Biochemist: The target is the flagellar assembly factor FliW from Lachnospiraceae: MKINAKYFGSLSYDPEDLIYLPDGLFGFESYKNFLPLPFHETTDSLLSFQSTDDETLSFILMNPFRFFPDYSPVLSEKDKKDLNLTCEDDISYYVICVLNESLTDSTVNLKAPLAVNVRNRTGKQIILDEPAYSFKHAIPANGRE

The starting design is an 83-residue minibinder: MSKRPASPEKIDELIQKFRDEGHDEMAQLLIEAREAGALNEAVFEIIEKNIREGVSPLLLEFLVIIFIAMARRERRRERRRRQ

Modelled complex:
Amino acid sequence: MKINAKYFGSLSYDPEDLIYLPDGLFGFESYKNFLPLPFHETTDSLLSFQSTDDETLSFILMNPFRFFPDYSPVLSEKDKKDLNLTCEDDISYYVICVLNESLTDSTVNLKAPLAVNVRNRTGKQIILDEPAYSFKHAIPANGRE
Amino acid sequence: MSKRPASPEKIDELIQKFRDEGHDEMAQLLIEAREAGALNEAVFEIIEKNIREGVSPLLLEFLVIIFIAMARRERRRERRRRQ
Repeated sequence: MKINAKYFGSLSYDPEDLIYLPDGLFGFESYKNFLPLPFHETTDSLLSFQSTDDETLSFILMNPFRFFPDYSPVLSEKDKKDLNLTCEDDISYYVICVLNESLTDSTVNLKAPLAVNVRNRTGKQIILDEPAYSFKHAIPANGRE
Repeated sequence: MSKRPASPEKIDELIQKFRDEGHDEMAQLLIEAREAGALNEAVFEIIEKNIREGVSPLLLEFLVIIFIAMARRERRRERRRRQ
């Protein structure tokens, strides 16, 4: 399969690499098929989450635990069922990141992470009940207090 | 829009600074960015501004890897136009 990806231009991909979101993302519910594209071969901390249904649509995903070590996302029983989760170790969490040229102005959506069952390659964007988590959470510069 | 390369001396100084501070992965990313043609004057000023604002090398890596990807995409577009 071929795509003109937002950050990479023309590339070929294997359909088996897609992640399926039965409910899409909030505000983008009809977009269900995404190709995860690492920005760099040696790190999985930052990904382009590229729609294969709309080449202009891509999200930047961050692994949140490196910058937010106390981040504690919790899947409801309904979320576990929707993801066909059989083992808690099969879940990976990612957060949508909006990067600014001034990185101190950049934000991550800690309130609504993407939970991915890596065994079956399905994902669901969930909403957490924790009031300290924000949809536009600032990224700490170095973890200083 | 200026696409002039940043000063080679300033780039080398920044690479060495990160090595001296034990941030070898950031130093290697800057070498890769230079080789990709990503380090024009505007990009280098953005990097330096973030350093002055106290952004860690770990977070700065995100910015640099995106610049590398965009530079590689632009090079492929330029080769296609010449054909």

Where do they meet?

Structural biologist: The binder's fourth helix covers a hydrophobic surface formed by target Phe39, Leu46, Phe67, Leu103 and Ile139. Its second helix meets target His40, and its third follows target Glu101 to Thr104. All structures and outcomes here are predictions, and real binding may differ.

Biochemist: With that design as the baseline, what do the swaps Glu32Ala and Glu53Leu do?

Structural biologist: They are computed to be unfavorable. Neither new side chain can hydrogen-bond, so binder position 32 loses its bond to target His40, and 53 its bonds to target Ser102 and Thr104.

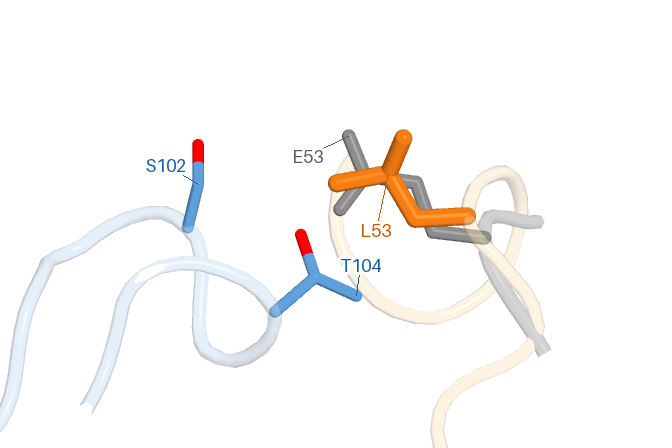
Glu53Leu near target Ser102 and Thr104, with the old side chain gray, the new one orange and target residues blue. These views use one predicted model apiece and draw its polar contacts as dashes; a bond that most other predictions lack is treated as absent in the text.

Biochemist: How about Asn50Phe with Leu60Tyr?

Structural biologist: That variant is computed to be strongly unfavorable, with no reliable placement on the target. Binder Asn50 normally hydrogen-bonds to the backbone of target Glu101 and Leu103. Phenylalanine cannot, and both new rings may cause crowding.

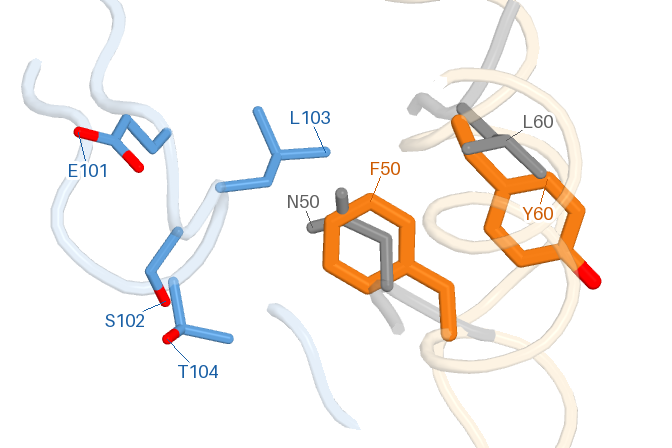
Asn50Phe and Leu60Tyr beside target Glu101 to Thr104.

Biochemist: And Glu53Tyr, Phe62Leu, Leu63Lys and Ile65Ala?

Structural biologist: Together they are computed to be unfavorable. Binder Lys63 bonds to the backbone of target Asn100, but position 53 loses its hydrogen bonds, and the smaller residues at 62 and 65 cover less hydrophobic surface.

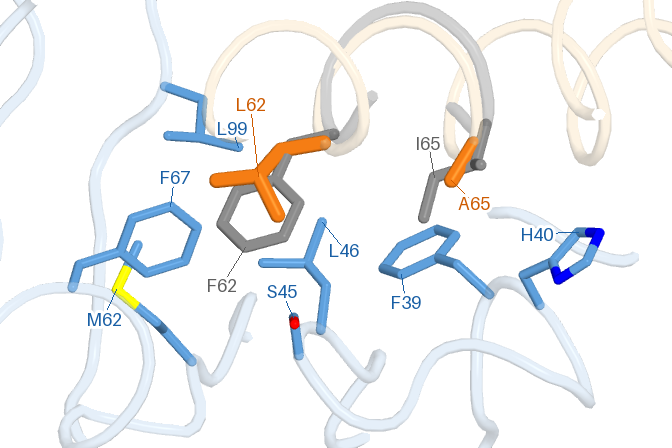
Phe62Leu and Ile65Ala with target Phe39, His40, Leu46 and Phe67.

Biochemist: What about Lys49Thr and Arg73Ala?

Structural biologist: The pair is computed to be roughly neutral. Binder position 73 gives up its bond to the backbone of target Lys6 and keeps only target Phe8. Binder Met70 settles against target Tyr7, perhaps compensating.

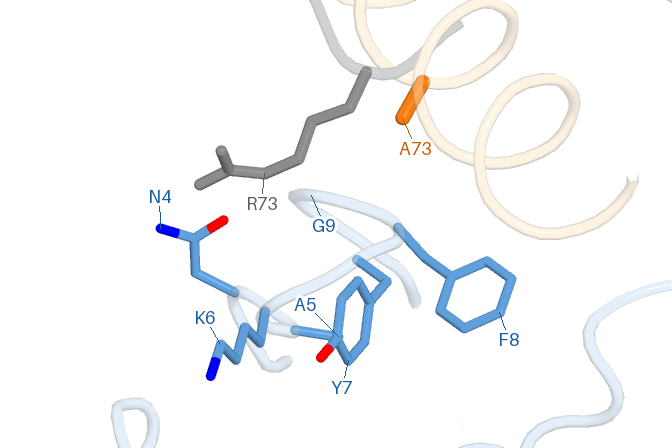
Arg73Ala beside target Asn4 to Gly9.

Biochemist: Leu29Phe with Glu32Lys?

Structural biologist: This is also computed to be about neutral, so the baseline stays. Binder Phe29 rests on target His40 as leucine does, while binder Lys32 trades the bond to that histidine for a salt bridge with target Glu41.

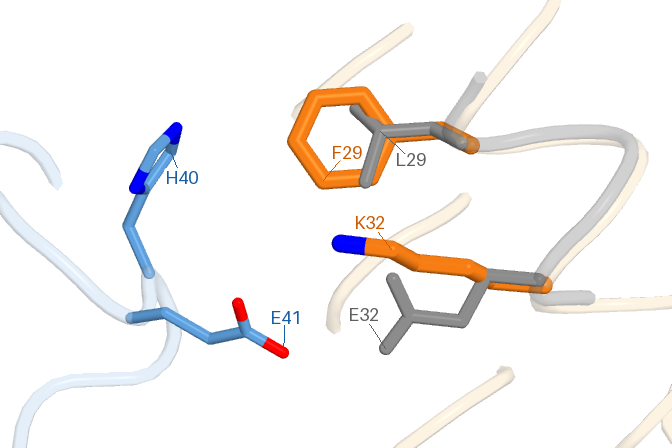
Glu32Lys and Leu29Phe near target His40 and Glu41.

Biochemist: What happens with Leu58Arg, Leu59Tyr, Ile66Val and Met70Gln?

Structural biologist: The combination is computed to be strongly unfavorable. Binder Arg58 gains a salt bridge to target Glu145, but position 59 loses target Leu103, and 65 and 66 lose target Leu46. The lost packing probably outweighs the charge pair.

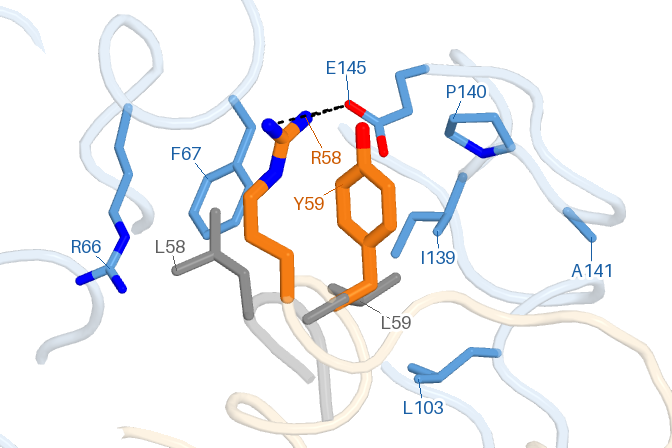
Leu59Tyr and Leu58Arg with target Phe67, Leu103, Ile139 and Glu145.

Biochemist: And Glu32Asp with Val55Ala?

Structural biologist: They are computed to be strongly unfavorable. The shorter binder Asp32 hardly reaches target His40. Binder Ala55 still meets target Leu103, but nearby binder Glu53 loses its hydrogen bonds, suggesting a local shift.

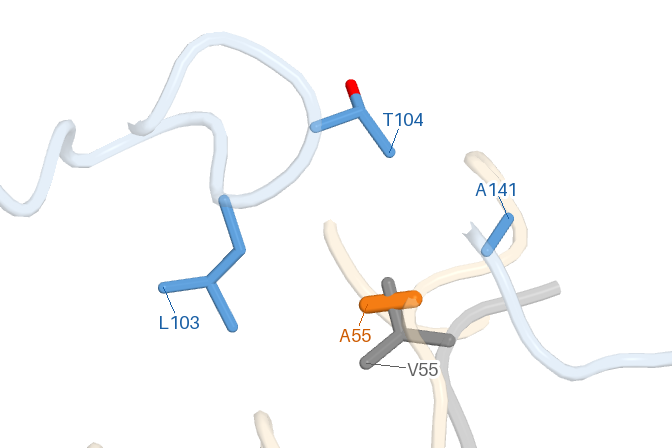
Val55Ala near target Leu103, Thr104 and Ala141.

Biochemist: Leu59Asp and Arg80Lys?

Structural biologist: This variant is computed to be highly unfavorable. Binder Leu59 nestles among target Phe67, Leu103 and Ile139, which aspartate only grazes, probably because burying a charge is costly. Binder position 80 stays peripheral.

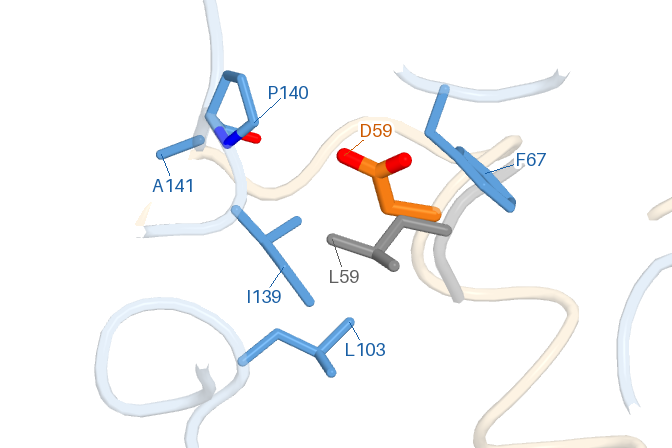
Leu59Asp among target Phe67, Leu103 and Ile139.

Biochemist: What about Glu53Lys and Ile65Met?

Structural biologist: They are computed to be favorable, and both enter the baseline. Binder Lys53 keeps the bond to target Ser102 and now simply leans on target Thr104. Binder Met65 retains target His40 but loses target Phe39 and Leu46. These contacts don't explain the gain.

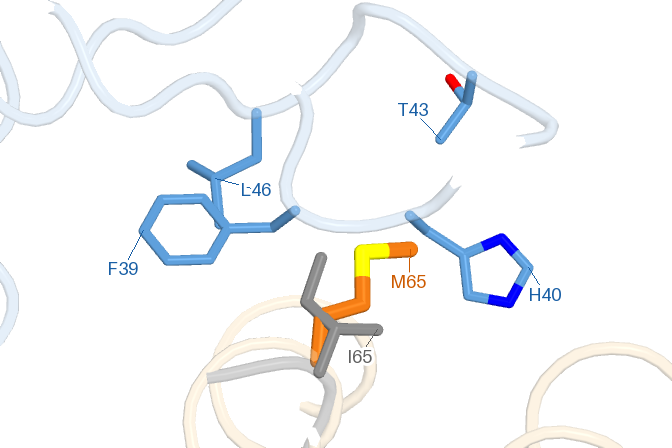
Ile65Met with target Phe39, His40 and Leu46.

Biochemist: Asn50Val, Lys53His, Phe62His and Ile66Tyr?

Structural biologist: That set is computed to be strongly unfavorable, leaving the binder's placement uncertain. Valine cannot supply binder Asn50's bonds to the target backbone, and positions 62 and 66 put polar groups where target Leu46 normally packs. Either could contribute.

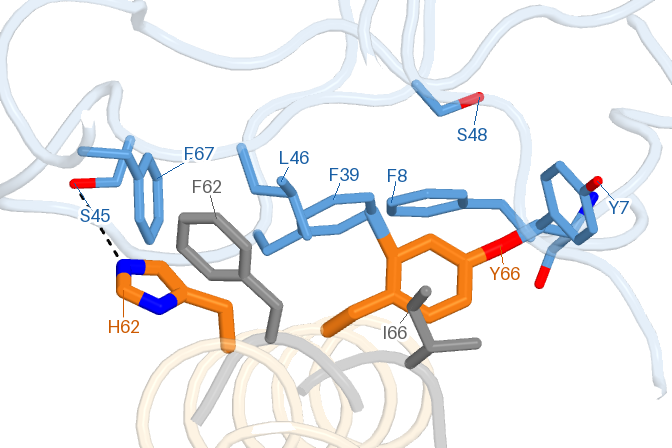
Phe62His and Ile66Tyr near target Phe39, Leu46 and Phe67.

Biochemist: How about Met1Asn, Glu25Phe, Asn40Thr and Phe62Leu?

Structural biologist: The variant is computed to be favorable and becomes the baseline. Binder Phe25 lies against target His40 and Thr43, where glutamate makes no lasting contact. Binder Leu62 keeps target Leu46 and Phe67 while losing target Ser45 and Met62, and binder positions 1 and 40 stay off the interface. The new ring may explain the gain, though no variant isolates it.

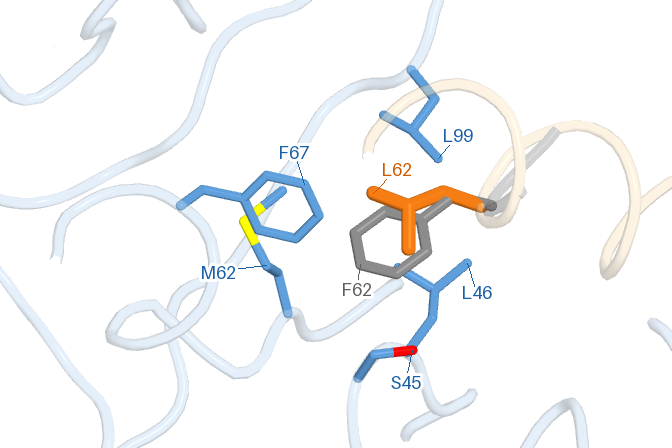
Phe62Leu with target Ser45, Leu46, Met62 and Phe67.

Biochemist: Gly54Gln, Leu62Trp, Met65Gln and Arg73Tyr?

Structural biologist: These are computed to be strongly unfavorable. Binder Trp62 reaches further, to target Met62 and Leu99, but position 65 loses target Phe39, and 73 its bond to the target backbone. The tryptophan may also be too bulky.

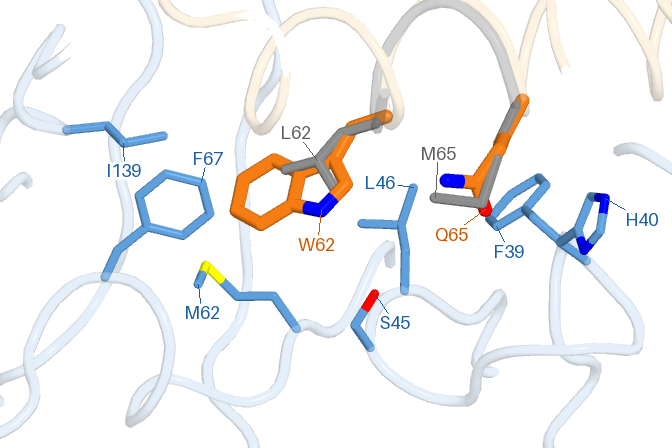
Leu62Trp and Met65Gln near target Phe39, His40, Leu46 and Phe67.

Biochemist: And Glu32Asp, Leu59Val, Ala69Ser and Arg80Ala?

Structural biologist: The net effect is computed to be about neutral, and none is kept. Binder Val59 and Ser69 preserve their predecessors' hydrophobic partners, while binder Asp32 loses target His40. That tolerance hints that Val55Ala is the costlier swap in the earlier pair, though the backgrounds differ.

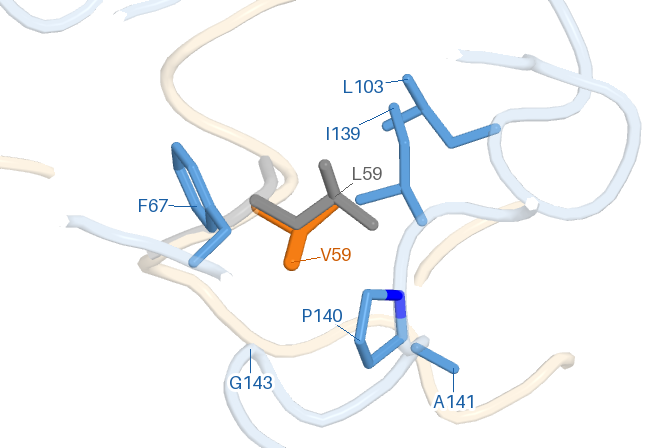
Leu59Val among target Phe67, Leu103 and Ile139.

Biochemist: Glu32Arg with Lys53Leu?

Structural biologist: That is computed to be unfavorable. Binder Arg32 keeps a bond to target His40 and adds a salt bridge to target Glu41, but binder Leu53 cannot bond to target Ser102. Both variants with leucine there fall behind, suggesting a polar tip helps.

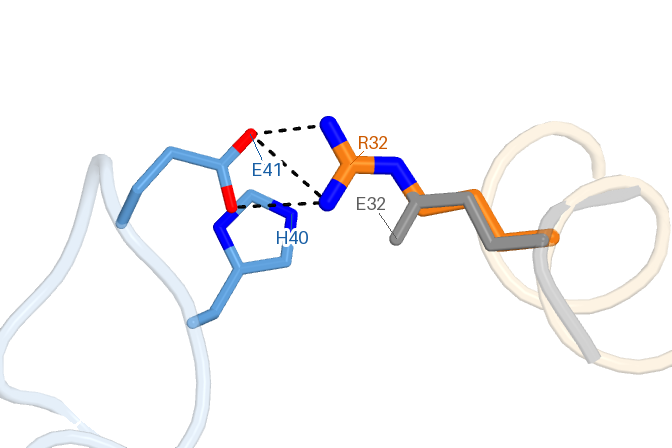
Glu32Arg beside target His40 and Glu41.

Biochemist: What do Leu29Tyr and Val55Lys do?

Structural biologist: They are computed to be unfavorable. Binder Lys55 adds bonds to target Thr104 and the backbone of target Ile139, and binder Tyr29 stays on target His40. However, binder Phe25 loses its contacts and binder Leu59 leaves target Leu103, so the larger residues may displace their neighbors.

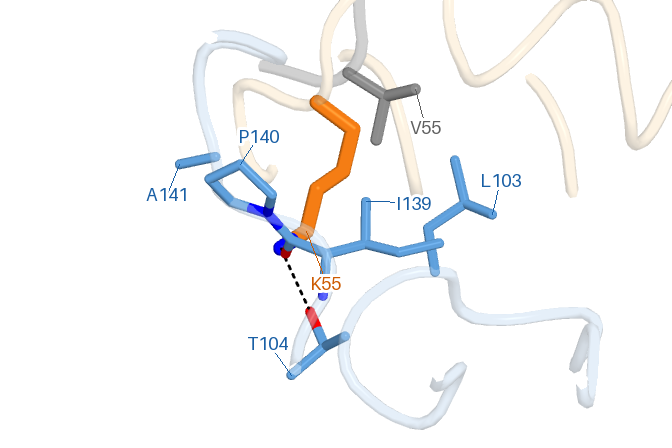
Val55Lys near target Leu103, Thr104 and Ile139.

Biochemist: Glu45Ala and Ile46Arg?

Structural biologist: The pair is computed to be unfavorable. Binder Arg46 adds a salt bridge to the existing contact with target Glu101, but binder Asn50 no longer rests against target Leu103. Binder position 45 has no lasting target contact, and the cause is unclear.

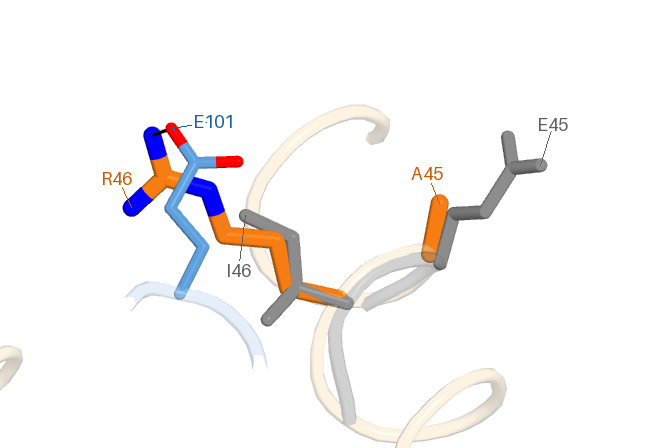
Ile46Arg and Glu45Ala with target Glu101.

Biochemist: Leu59Met, Leu62Gln, Leu63Asp and Met65Pro?

Structural biologist: This variant is computed to be strongly unfavorable, and no dependable complex emerges. Polar residues replace leucines that cover target Leu46, Phe67 and Leu103, and proline probably disrupts the binder's fourth helix.

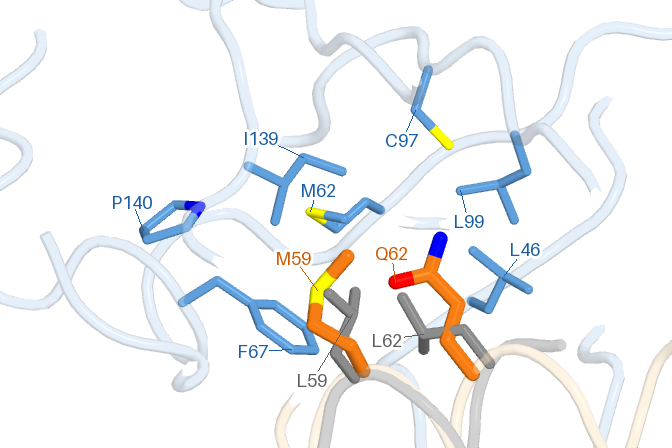
Leu62Gln and Leu59Met, laid onto the baseline's pose, near target Leu46, Phe67 and Ile139.

Biochemist: How about Ile46Ala, Gly54Pro, Leu59Phe and Leu62Lys?

Structural biologist: Together they are computed to be highly unfavorable. Binder Phe59 gains target Met62, and binder Lys62 bonds to target Ser45 but brings charge onto hydrophobic surface. Binder Ser56 loses its backbone bond with target Ala141, perhaps because proline reshapes the loop.

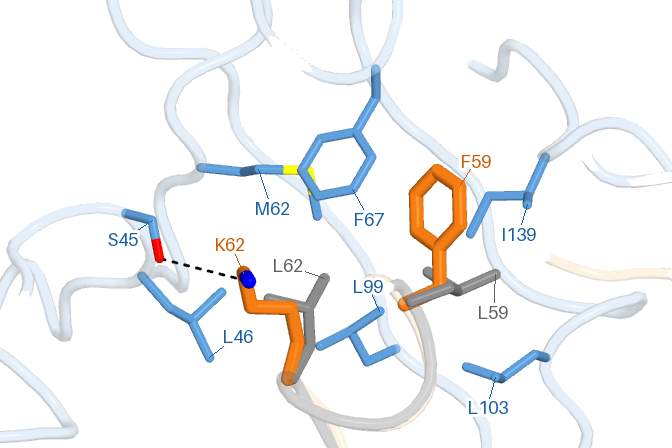
Leu59Phe and Leu62Lys with target Ser45, Leu46, Met62 and Phe67.

Biochemist: Which design comes out best?

Structural biologist: The one carrying Met1Asn, Glu25Phe, Asn40Thr, Glu53Lys, Phe62Leu and Ile65Met: NSKRPASPEKIDELIQKFRDEGHDFMAQLLIEAREAGALTEAVFEIIEKNIRKGVSPLLLELLVMIFIAMARRERRRERRRRQ

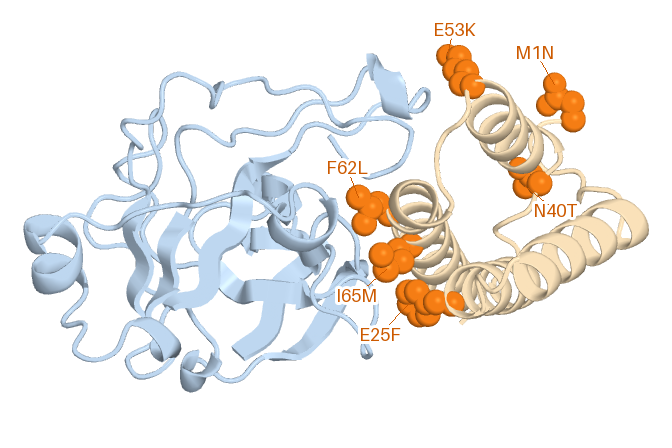
The final complex, with the target pale blue, the binder pale orange and side chains changed from the start as orange spheres.

Biochemist: So what does this target want from a binder?

Structural biologist: The predictions favor a hydrophobic helix face, with binder positions 58, 59, 62, 63, 65 and 66 covering target Phe39, Leu46, Phe67, Leu103 and Ile139. Medium-sized side chains such as leucine, isoleucine and methionine suit it.

Around that face, they favor asparagine at binder position 50 to bond to the target backbone, a long polar residue at 53 for target Ser102, valine at 55 against target Leu103, and possibly phenylalanine at 25 over target His40. Binder positions 32 and 73 seem more tolerant.

Because the swaps come in groups, these preferences are inferences. Still, the predictions argue against charged or polar residues at 59 and 62, proline in the fourth helix or the loop before it, and salt bridges gained at the expense of hydrophobic packing.